Side-chain changes in a minibinder for ribosomal protein uS10

The surface that this binder covered on small ribosomal subunit protein uS10 was made mostly of β-strands, with loops at the margins. It offered exposed hydrophobic side chains, backbone groups available for hydrogen bonding, and charges of both signs.

Target sequence: MNTKVEGKGEPEIQQQMNRIRVTLNSPDVKKLEKVCSDLIRAAKENAVQVNGPVRMPTKTLRITTRKTPCGEGSKTWDRFQMRIHKRIIDLKSTSEIVKKITAIGISPGVDIEFTIANS

Starting binder, 63 residues: ESEYEKFERFMAGMNAAELQALLDDVEAQFRRESGPPQDDEYVLLRFIRYVLEAKRLEELLNQ

Modelled complex:
Amino acid sequence: MNTKVEGKGEPEIQQQMNRIRVTLNSPDVKKLEKVCSDLIRAAKENAVQVNGPVRMPTKTLRITTRKTPCGEGSKTWDRFQMRIHKRIIDLKSTSEIVKKITAIGISPGVDIEFTIANS
Amino acid sequence: ESEYEKFERFMAGMNAAELQALLDDVEAQFRRESGPPQDDEYVLLRFIRYVLEAKRLEELLNQ
């Protein structure tokens, strides 16, 4: 076998093992915990080094809105004070494997953001 | 009942046009108070947008 490296790789870019930080935010703590568990399980199934979930401080959002944004008649104002829960999961993996892992953890109620940390 | 569950029920009673107005109003509140929305504010805005998009699809399918 004299062509081990040559002419075979469509991706020319060397993929290093990266530290990838997964930031999860959700107003629904039950969904957030489920997604975290699913991601950790998937990472372990793919032999990916995983740390977390780390609980970050909960942020409080305040909004004031009307029941009917426009219109005449009885005016009703609602005030909402909602908590956004945040978790951090750190992975050491390539981008390809992370993409695979996160596909099964996606939930409409949980916001997931990926940040590549230098290493 | 949590504040978030109250907000979900509030949105569930709205049509797509009302949800669009809600999204715009909440974004304007955030901009007025703190400028461009911060990370946690974006999370809420995306959540409202998710409900809005689901309602738009429902309305389209019923047409």
């Amino acid at each position: 076998m004299n062509t081990k490296v040559e002419g075979k790789g469509e991706p020319e870019i060397q993929q290093q093992m990266n530290r990838i930080r997964v930031t999860l935010n959700s107003p629904d703590v039950k969904k957030l915990e489920k997604v975290c568990s699913d991601l950790i399980r998937a990472a372990k199934e793919n032999a990916v080094q995983v740390n977390g979930p780390v609980r970050m401080p909960t942020k409080t959002l305040r909004i004031t809105t009307r029941k009917t944004p426009c219109g005449e008649g009885s005016k009703t104002w609602d005030r909402f004070q909602m908590r956004i829960h945040k978790r951090i999961i750190d992975l050491k993996s390539t981008s390809e494997i992370v993409k695979k892992i996160t596909a099964i953890g996606i939930s409409p109620g949980v916001d997931i953001e990926f940040t590549i940390a230098n290493s | 009942e949590s504040e978030y569950e109250k907000f979900e029920r509030f949105m569930a009673g709205m049509n797509a046009a009302e949800l669009q107005a809600l999204l715009d109003d909440v974004e304007a509140q955030f901009r007025r108070e703190s400028g461009p929305p911060q990370d946690d504010e974006y999370v809420l805005l995306r959540f409202i947008r998710y409900v809005l998009e689901a309602k738009r699809l429902e309305e389209l399918l019923n047409q």

Three binder helices met that surface. The first laid F7 on the target's I63, F80 and M82. On the second, Q29 hydrogen-bonded to the backbone of target T64. The third set L44 against target L61 and M82, and paired R46 with target D111.

All structures and outcomes here came from computation, and none was measured in an experiment. Each variant was built on, and compared with, the best design up to that point, called the template.

Variant 1. F10->L/A21->G left predicted binding about the same. On the first helix, F10 had rested on target T65, K67 and F80, whereas leucine reached only F80. Position 21, on the second helix, had no stable contact before or after. An aromatic ring at position 10 appeared dispensable.

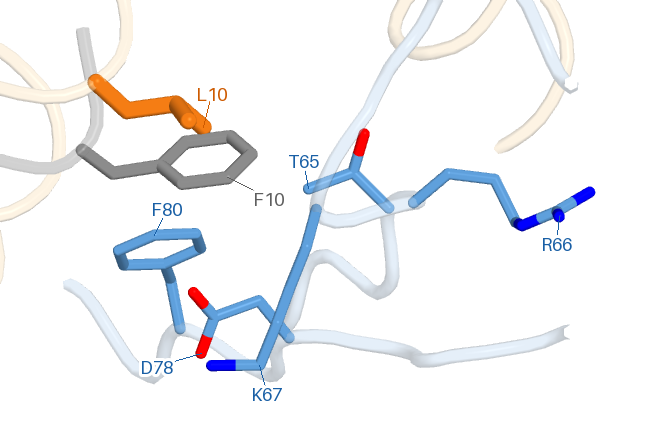
F10->L beside target T65, K67 and F80, with the old side chain gray, the new one orange and target residues blue. The close-ups each come from a single predicted structure, whose polar contacts are dashed; the description keeps to bonds found in a majority of the models.

Variant 2. Q38->D/F47->E came out roughly level with the template. The new loop aspartate formed a salt bridge with target K59, while glutamate on the third helix only grazed target P27 and G109, where the ring had packed. A gain may have offset a loss, or neither mattered much.

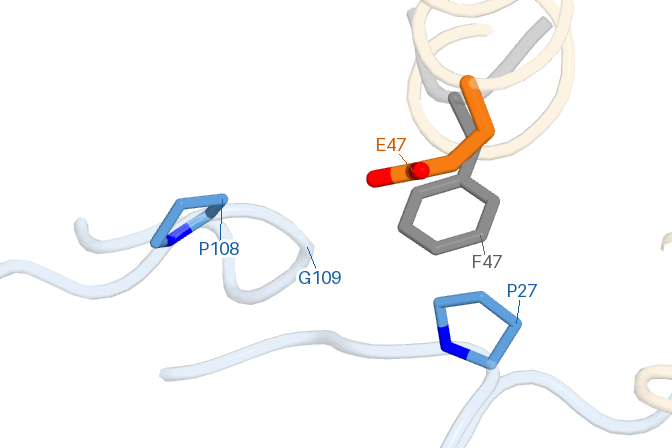
F47->E near target P27, P108 and G109.

Variant 3. D40->F made no appreciable difference to the prediction. Both side chains lay against target K59, L61 and I84, so this third-helix site seemed to accommodate a large hydrophobic group without rewarding it.

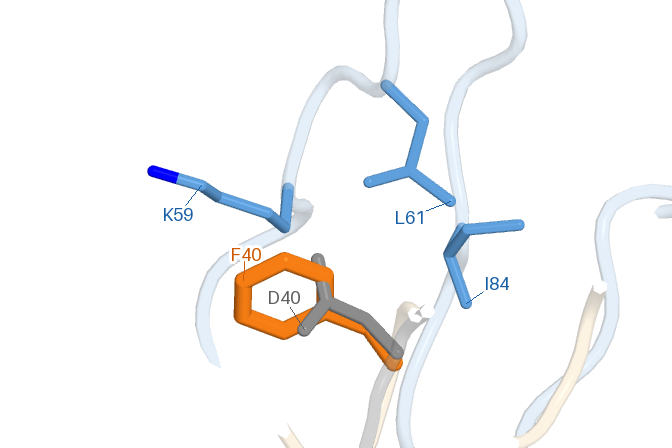
D40->F with target K59, L61 and I84.

Variant 4. Q29->T/V43->N came out far behind in the prediction, and the binder could not be placed reliably. Threonine may have been too short for Q29's hydrogen bond to target T64, and asparagine put a polar amide where valine had met target N25, I84 and D111. Their separate effects were unresolved.

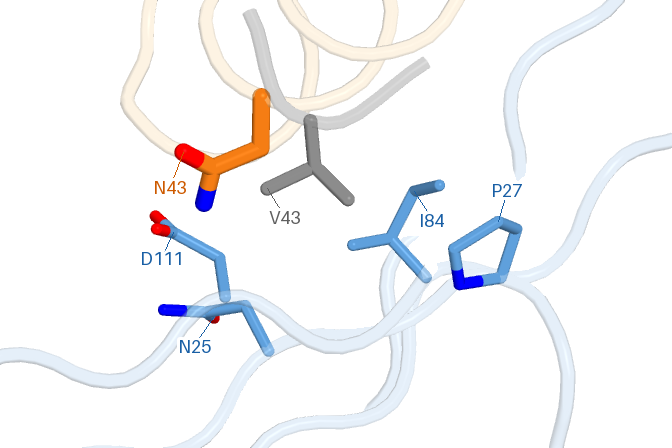
V43->N with target N25, I84 and D111.

Variant 5. With Y50->I, predicted binding was essentially unchanged. The third-helix tyrosine had leaned on target P108, and isoleucine found no lasting partner. A little packing appeared elsewhere, including binder F47 on target D111, and the proline contact looked expendable.

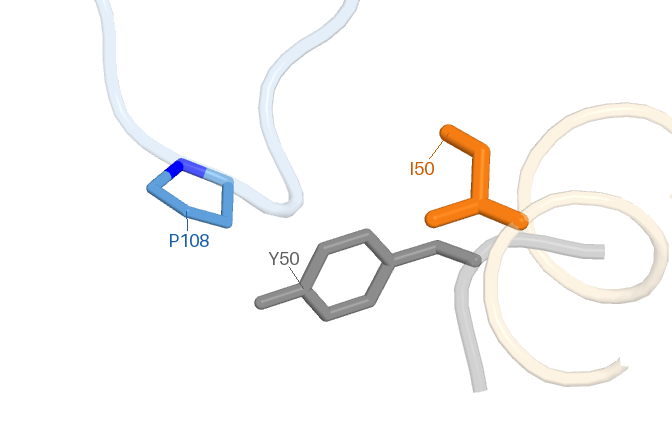
Y50->I beside target P108.

Variant 6. F30->M/Y50->D was predicted to impair binding. On the second helix, F30 had covered target I63, but methionine merely brushed target L61; binder F7 lost I63 too. Aspartate 50 made no stable contact. Since the tyrosine had been replaceable, poorer packing around I63 seemed the likelier cause, although the new charge could have contributed.

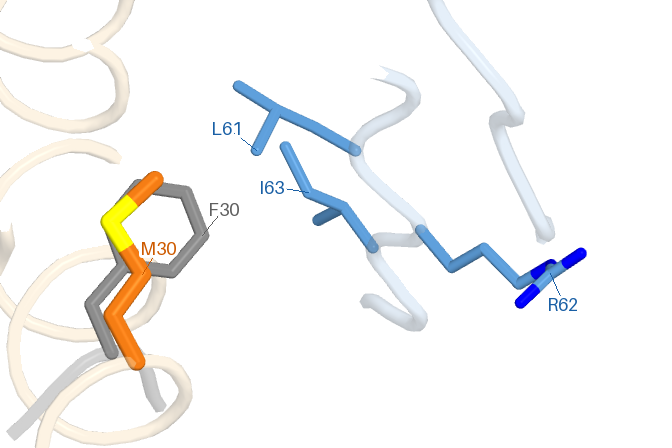
F30->M near target L61, R62 and I63.

Variant 7. V43->I neither helped nor hurt noticeably in the prediction. Isoleucine kept valine's contacts with target N25 and D111 but not I84, so the extra carbon brought no new partner.

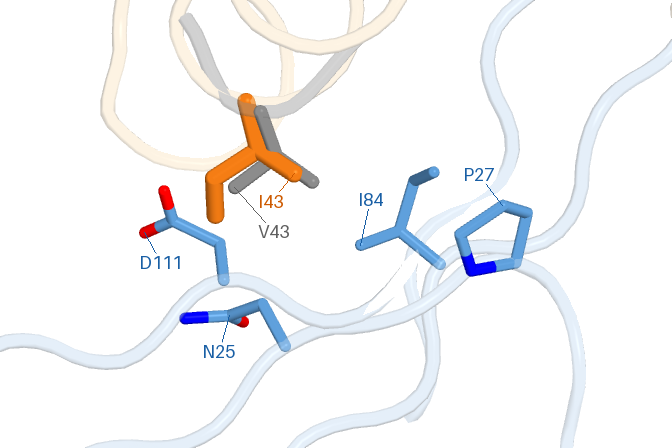
V43->I with target N25, I84 and D111.

Variant 8. K6->R came out ahead in the prediction and entered the template. The first-helix lysine had hardly reached target F80. Arginine lay against that ring, formed a salt bridge with target D78 and hydrogen-bonded to the backbone of target R79. Its longer reach and flat guanidinium group, with several hydrogen-bond donors, probably let it serve these neighbors at once.

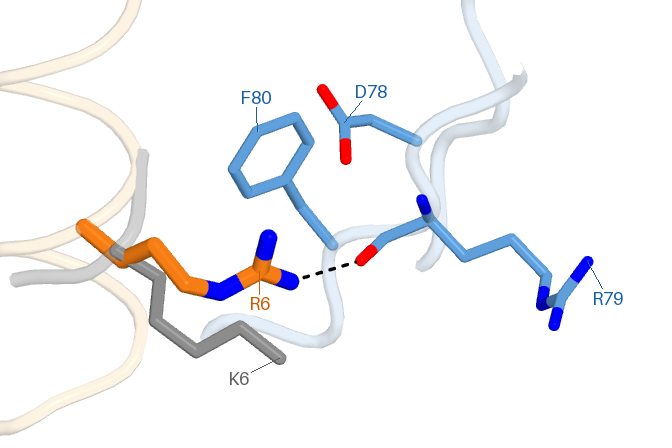
K6->R beside target D78, R79 and F80.

Variant 9. Q29->T/R46->V was predicted to impair binding severely. Neither shorter side chain held on to the target, so the backbone hydrogen bond to T64 and the salt bridge to D111 both disappeared. Binder V26 also left target I63. Both variants containing Q29->T had now fallen far behind, which cast suspicion on that change without isolating it.

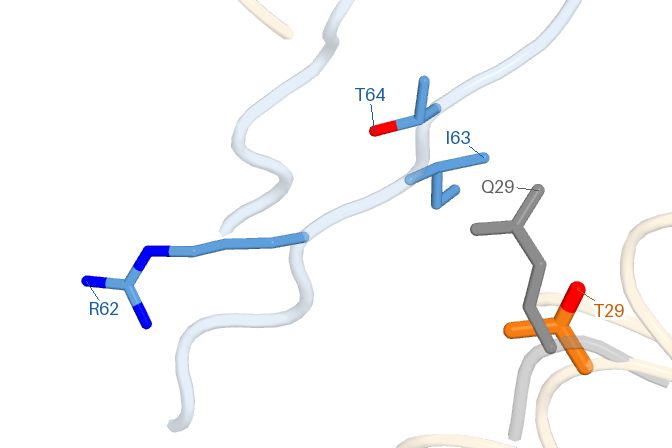
Q29->T near target R62, I63 and T64.

Variant 10. R6->L fell behind the template in the prediction. Leucine, having no polar group, gave up the bonds to target D78 and R79 and only skimmed F80. Binder E3 also lost its hydrogen bond to the backbone of target Q81. Hydrophobicity alone apparently could not stand in for arginine.

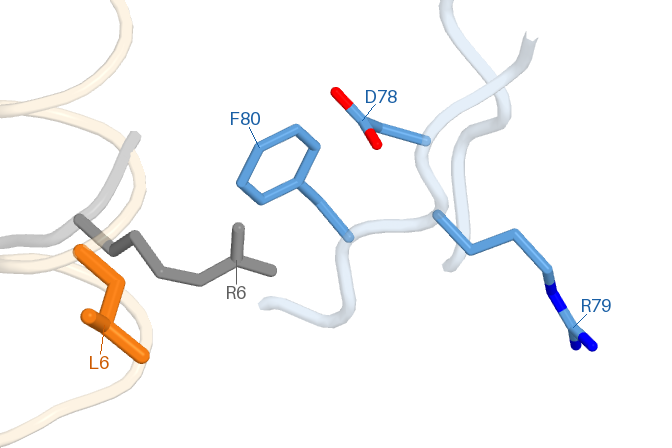
R6->L with target D78, R79 and F80.

Variant 11. For F7->V/R46->K, the predicted loss of binding was large, and no dependable arrangement of the complex emerged. Valine was probably too small to span target I63, F80 and M82 as the ring had. Lysine kept the charge that had paired with target D111, though with less reach, so either change could have contributed.

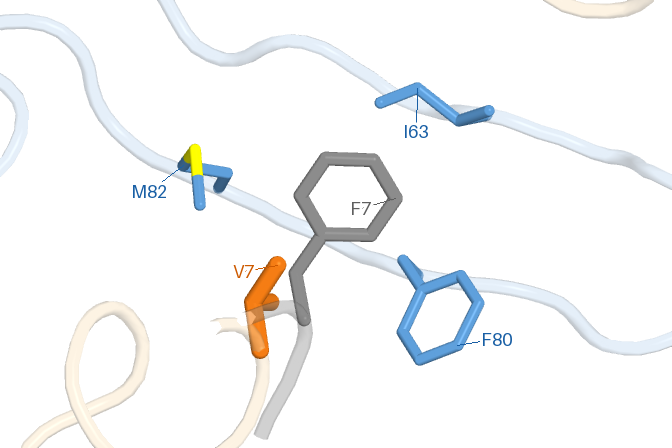
F7->V with target I63, F80 and M82.

Variant 12. F7->A/F10->E came out far behind in the prediction, again without a trustworthy placement. Alanine removed the ring from the target's hydrophobic patch, and glutamate may have been repelled by the nearby target D78. Losing the ring at position 10 had been tolerated earlier, which pointed toward position 7, the new charge, or both.

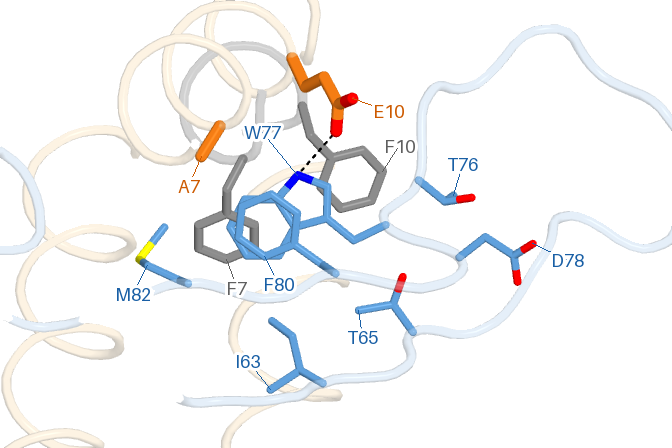
F7->A/F10->E near target I63, D78, F80 and M82.

Variant 13. Y4->W/F10->K was predicted to improve binding, and both changes were carried forward. Tryptophan, on the first helix, kept target P27 and exchanged D28 for M82, a natural partner for a broad ring. Lysine retained target F80 while adding a salt bridge to D78 and hydrogen bonds to the backbone of R66 and K67. A hydrocarbon stem with a charged tip plausibly suited that mixed site, though neither change was tested alone.

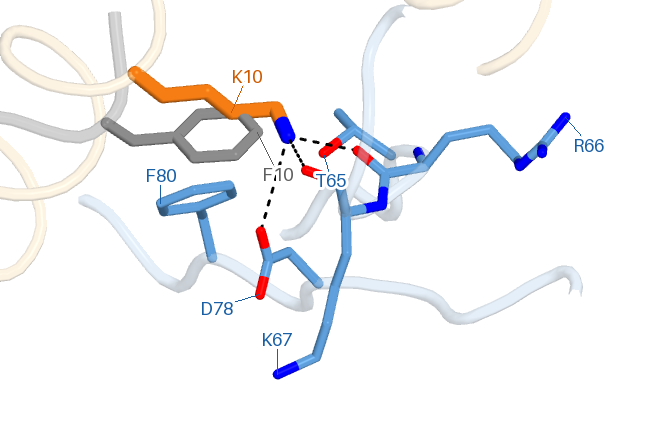
F10->K beside target R66, K67, D78 and F80.

Variant 14. E3->K/R6->E sharply impaired predicted binding. At the start of the first helix, lysine lost the hydrogen bond to the backbone of target Q81. Glutamate still lay on target F80 but bonded to neither D78 nor R79. The two charge reversals thus stripped polar links from this helix, a likely reason for the drop.

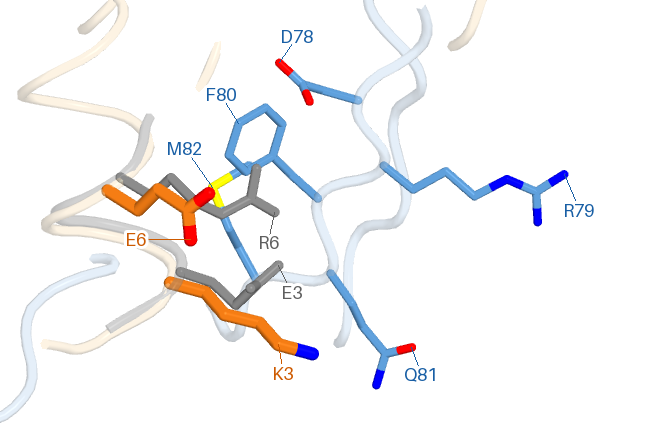
E3->K/R6->E along target D78, R79, F80 and Q81.

Variant 15. The prediction put E3->P/R6->Q behind the template. Proline stayed against target Q81 without the hydrogen bond. Glutamine, polar but neutral, replaced neither of arginine's bonds to target D78 and R79 and scarcely met F80, suggesting that polarity alone was insufficient.

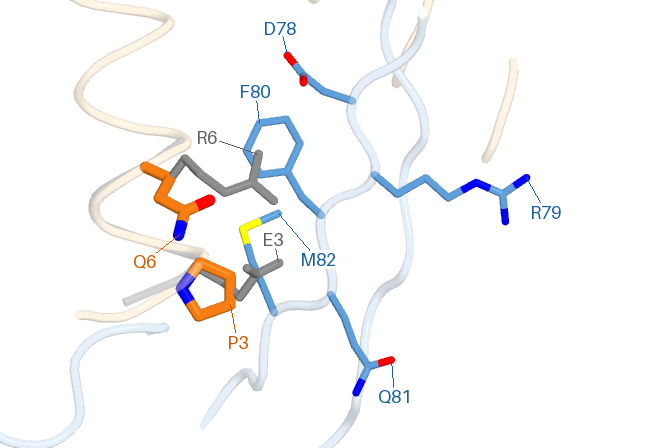
E3->P/R6->Q along target D78, R79, F80 and Q81.

Variant 16. R6->I was predicted to impair binding. Isoleucine preserved the packing on target F80, but the bonds to D78 and R79 vanished, and binder F47 lost contacts farther away. A new salt bridge between binder E8 and target K31 evidently did not compensate.

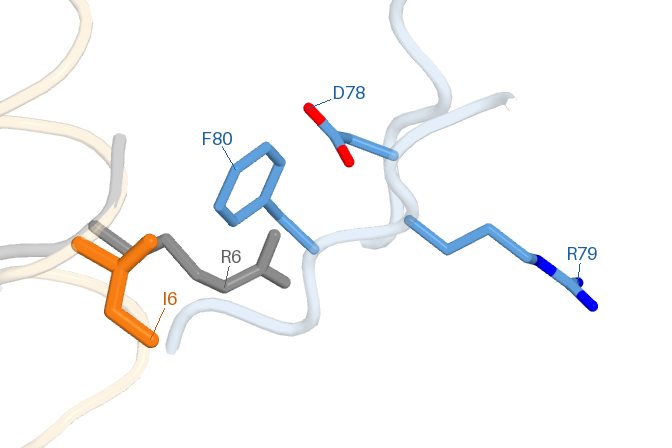
R6->I with target D78, R79 and F80.

Variant 17. V43->A finished about even with the template in the prediction. Alanine still touched target N25 and D111, although binder F47 slipped off target P27, V110 and D111. Taken with the isoleucine result, this suggested that size mattered little among the nonpolar residues tried at position 43.

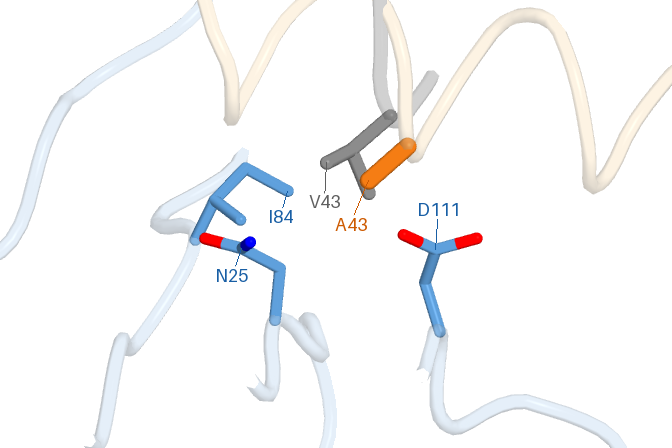
V43->A near target N25, I84 and D111.

Variant 18. R6->V/F7->M came out far behind in the prediction. Valine kept only target F80, while methionine held F80 and M82 but missed I63. Binder L44 also lost target M82. The setback exceeded those from leucine or isoleucine alone at position 6, hinting that removing the F7 ring carried its own cost.

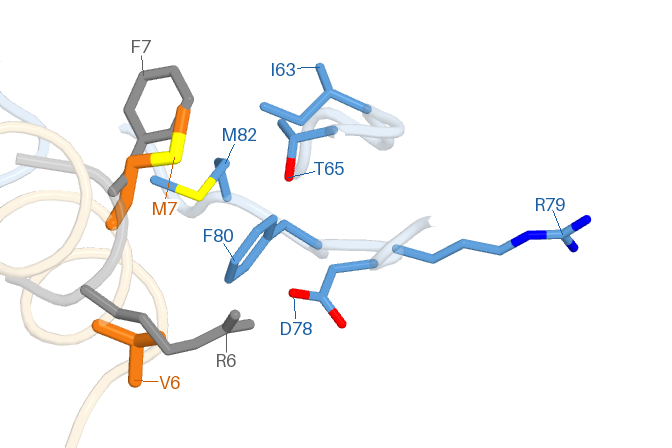
R6->V/F7->M with target I63, D78, F80 and M82.

Variant 19. D39->E/E41->Q came out ahead in the prediction and became the template. On the third helix, D39 had lacked a stable partner, whereas glutamate, one methylene longer, formed a salt bridge with target K86. Position 41 only grazed target L61 in either form, and binder D40 picked up L61. The bridge offered the simplest explanation, but removing the charge at 41 may also have helped.

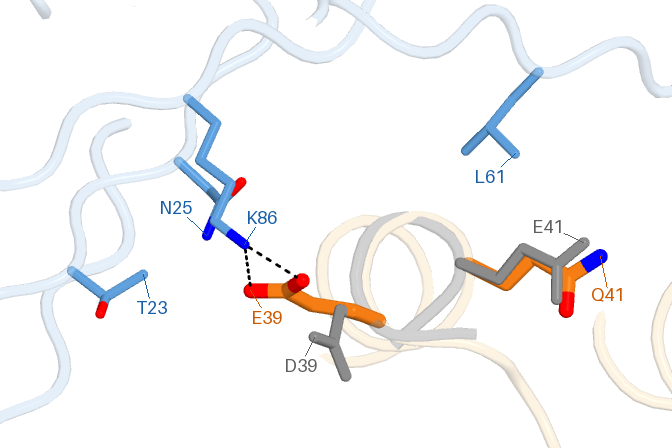
D39->E/E41->Q near target T23, N25, L61 and K86.

That variant was the best overall. It carried Y4->W/K6->R/F10->K/D39->E/E41->Q and came out far ahead of the start in the prediction, with a confidently modelled interface.

Final binder: ESEWERFERKMAGMNAAELQALLDDVEAQFRRESGPPQEDQYVLLRFIRYVLEAKRLEELLNQ

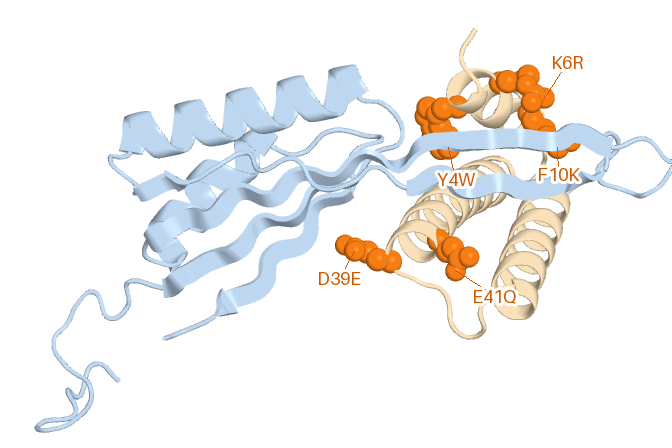
The whole final complex, with the target pale blue, the binder pale orange and side chains that differ from the start as orange spheres.

For this target, the predictions favored a hydrophobic center bordered by long polar side chains. Binder F7, F30 and L44, joined by W4 and V26, covered the patch formed by target L61, I63, F80 and M82. Arginine was the preferred residue at binder position 6, accompanied by lysine at 10. In the final model both lay on target F80 and bonded to target backbone, with K10 rather than R6 holding the salt bridge to D78. Binder E3 and Q29 reached the backbone of target Q81 and T64, while binder E39 and R46 paired with target K86 and D111.

Binder positions 40, 43, 47 and 50 each tolerated some substitution without gain. The predictions argued against replacing R6 and, on the evidence of paired changes only, against removing the rings at 7 and 30, placing an acid near target D78, or giving up the polar contacts at binder positions 3, 29 and 46.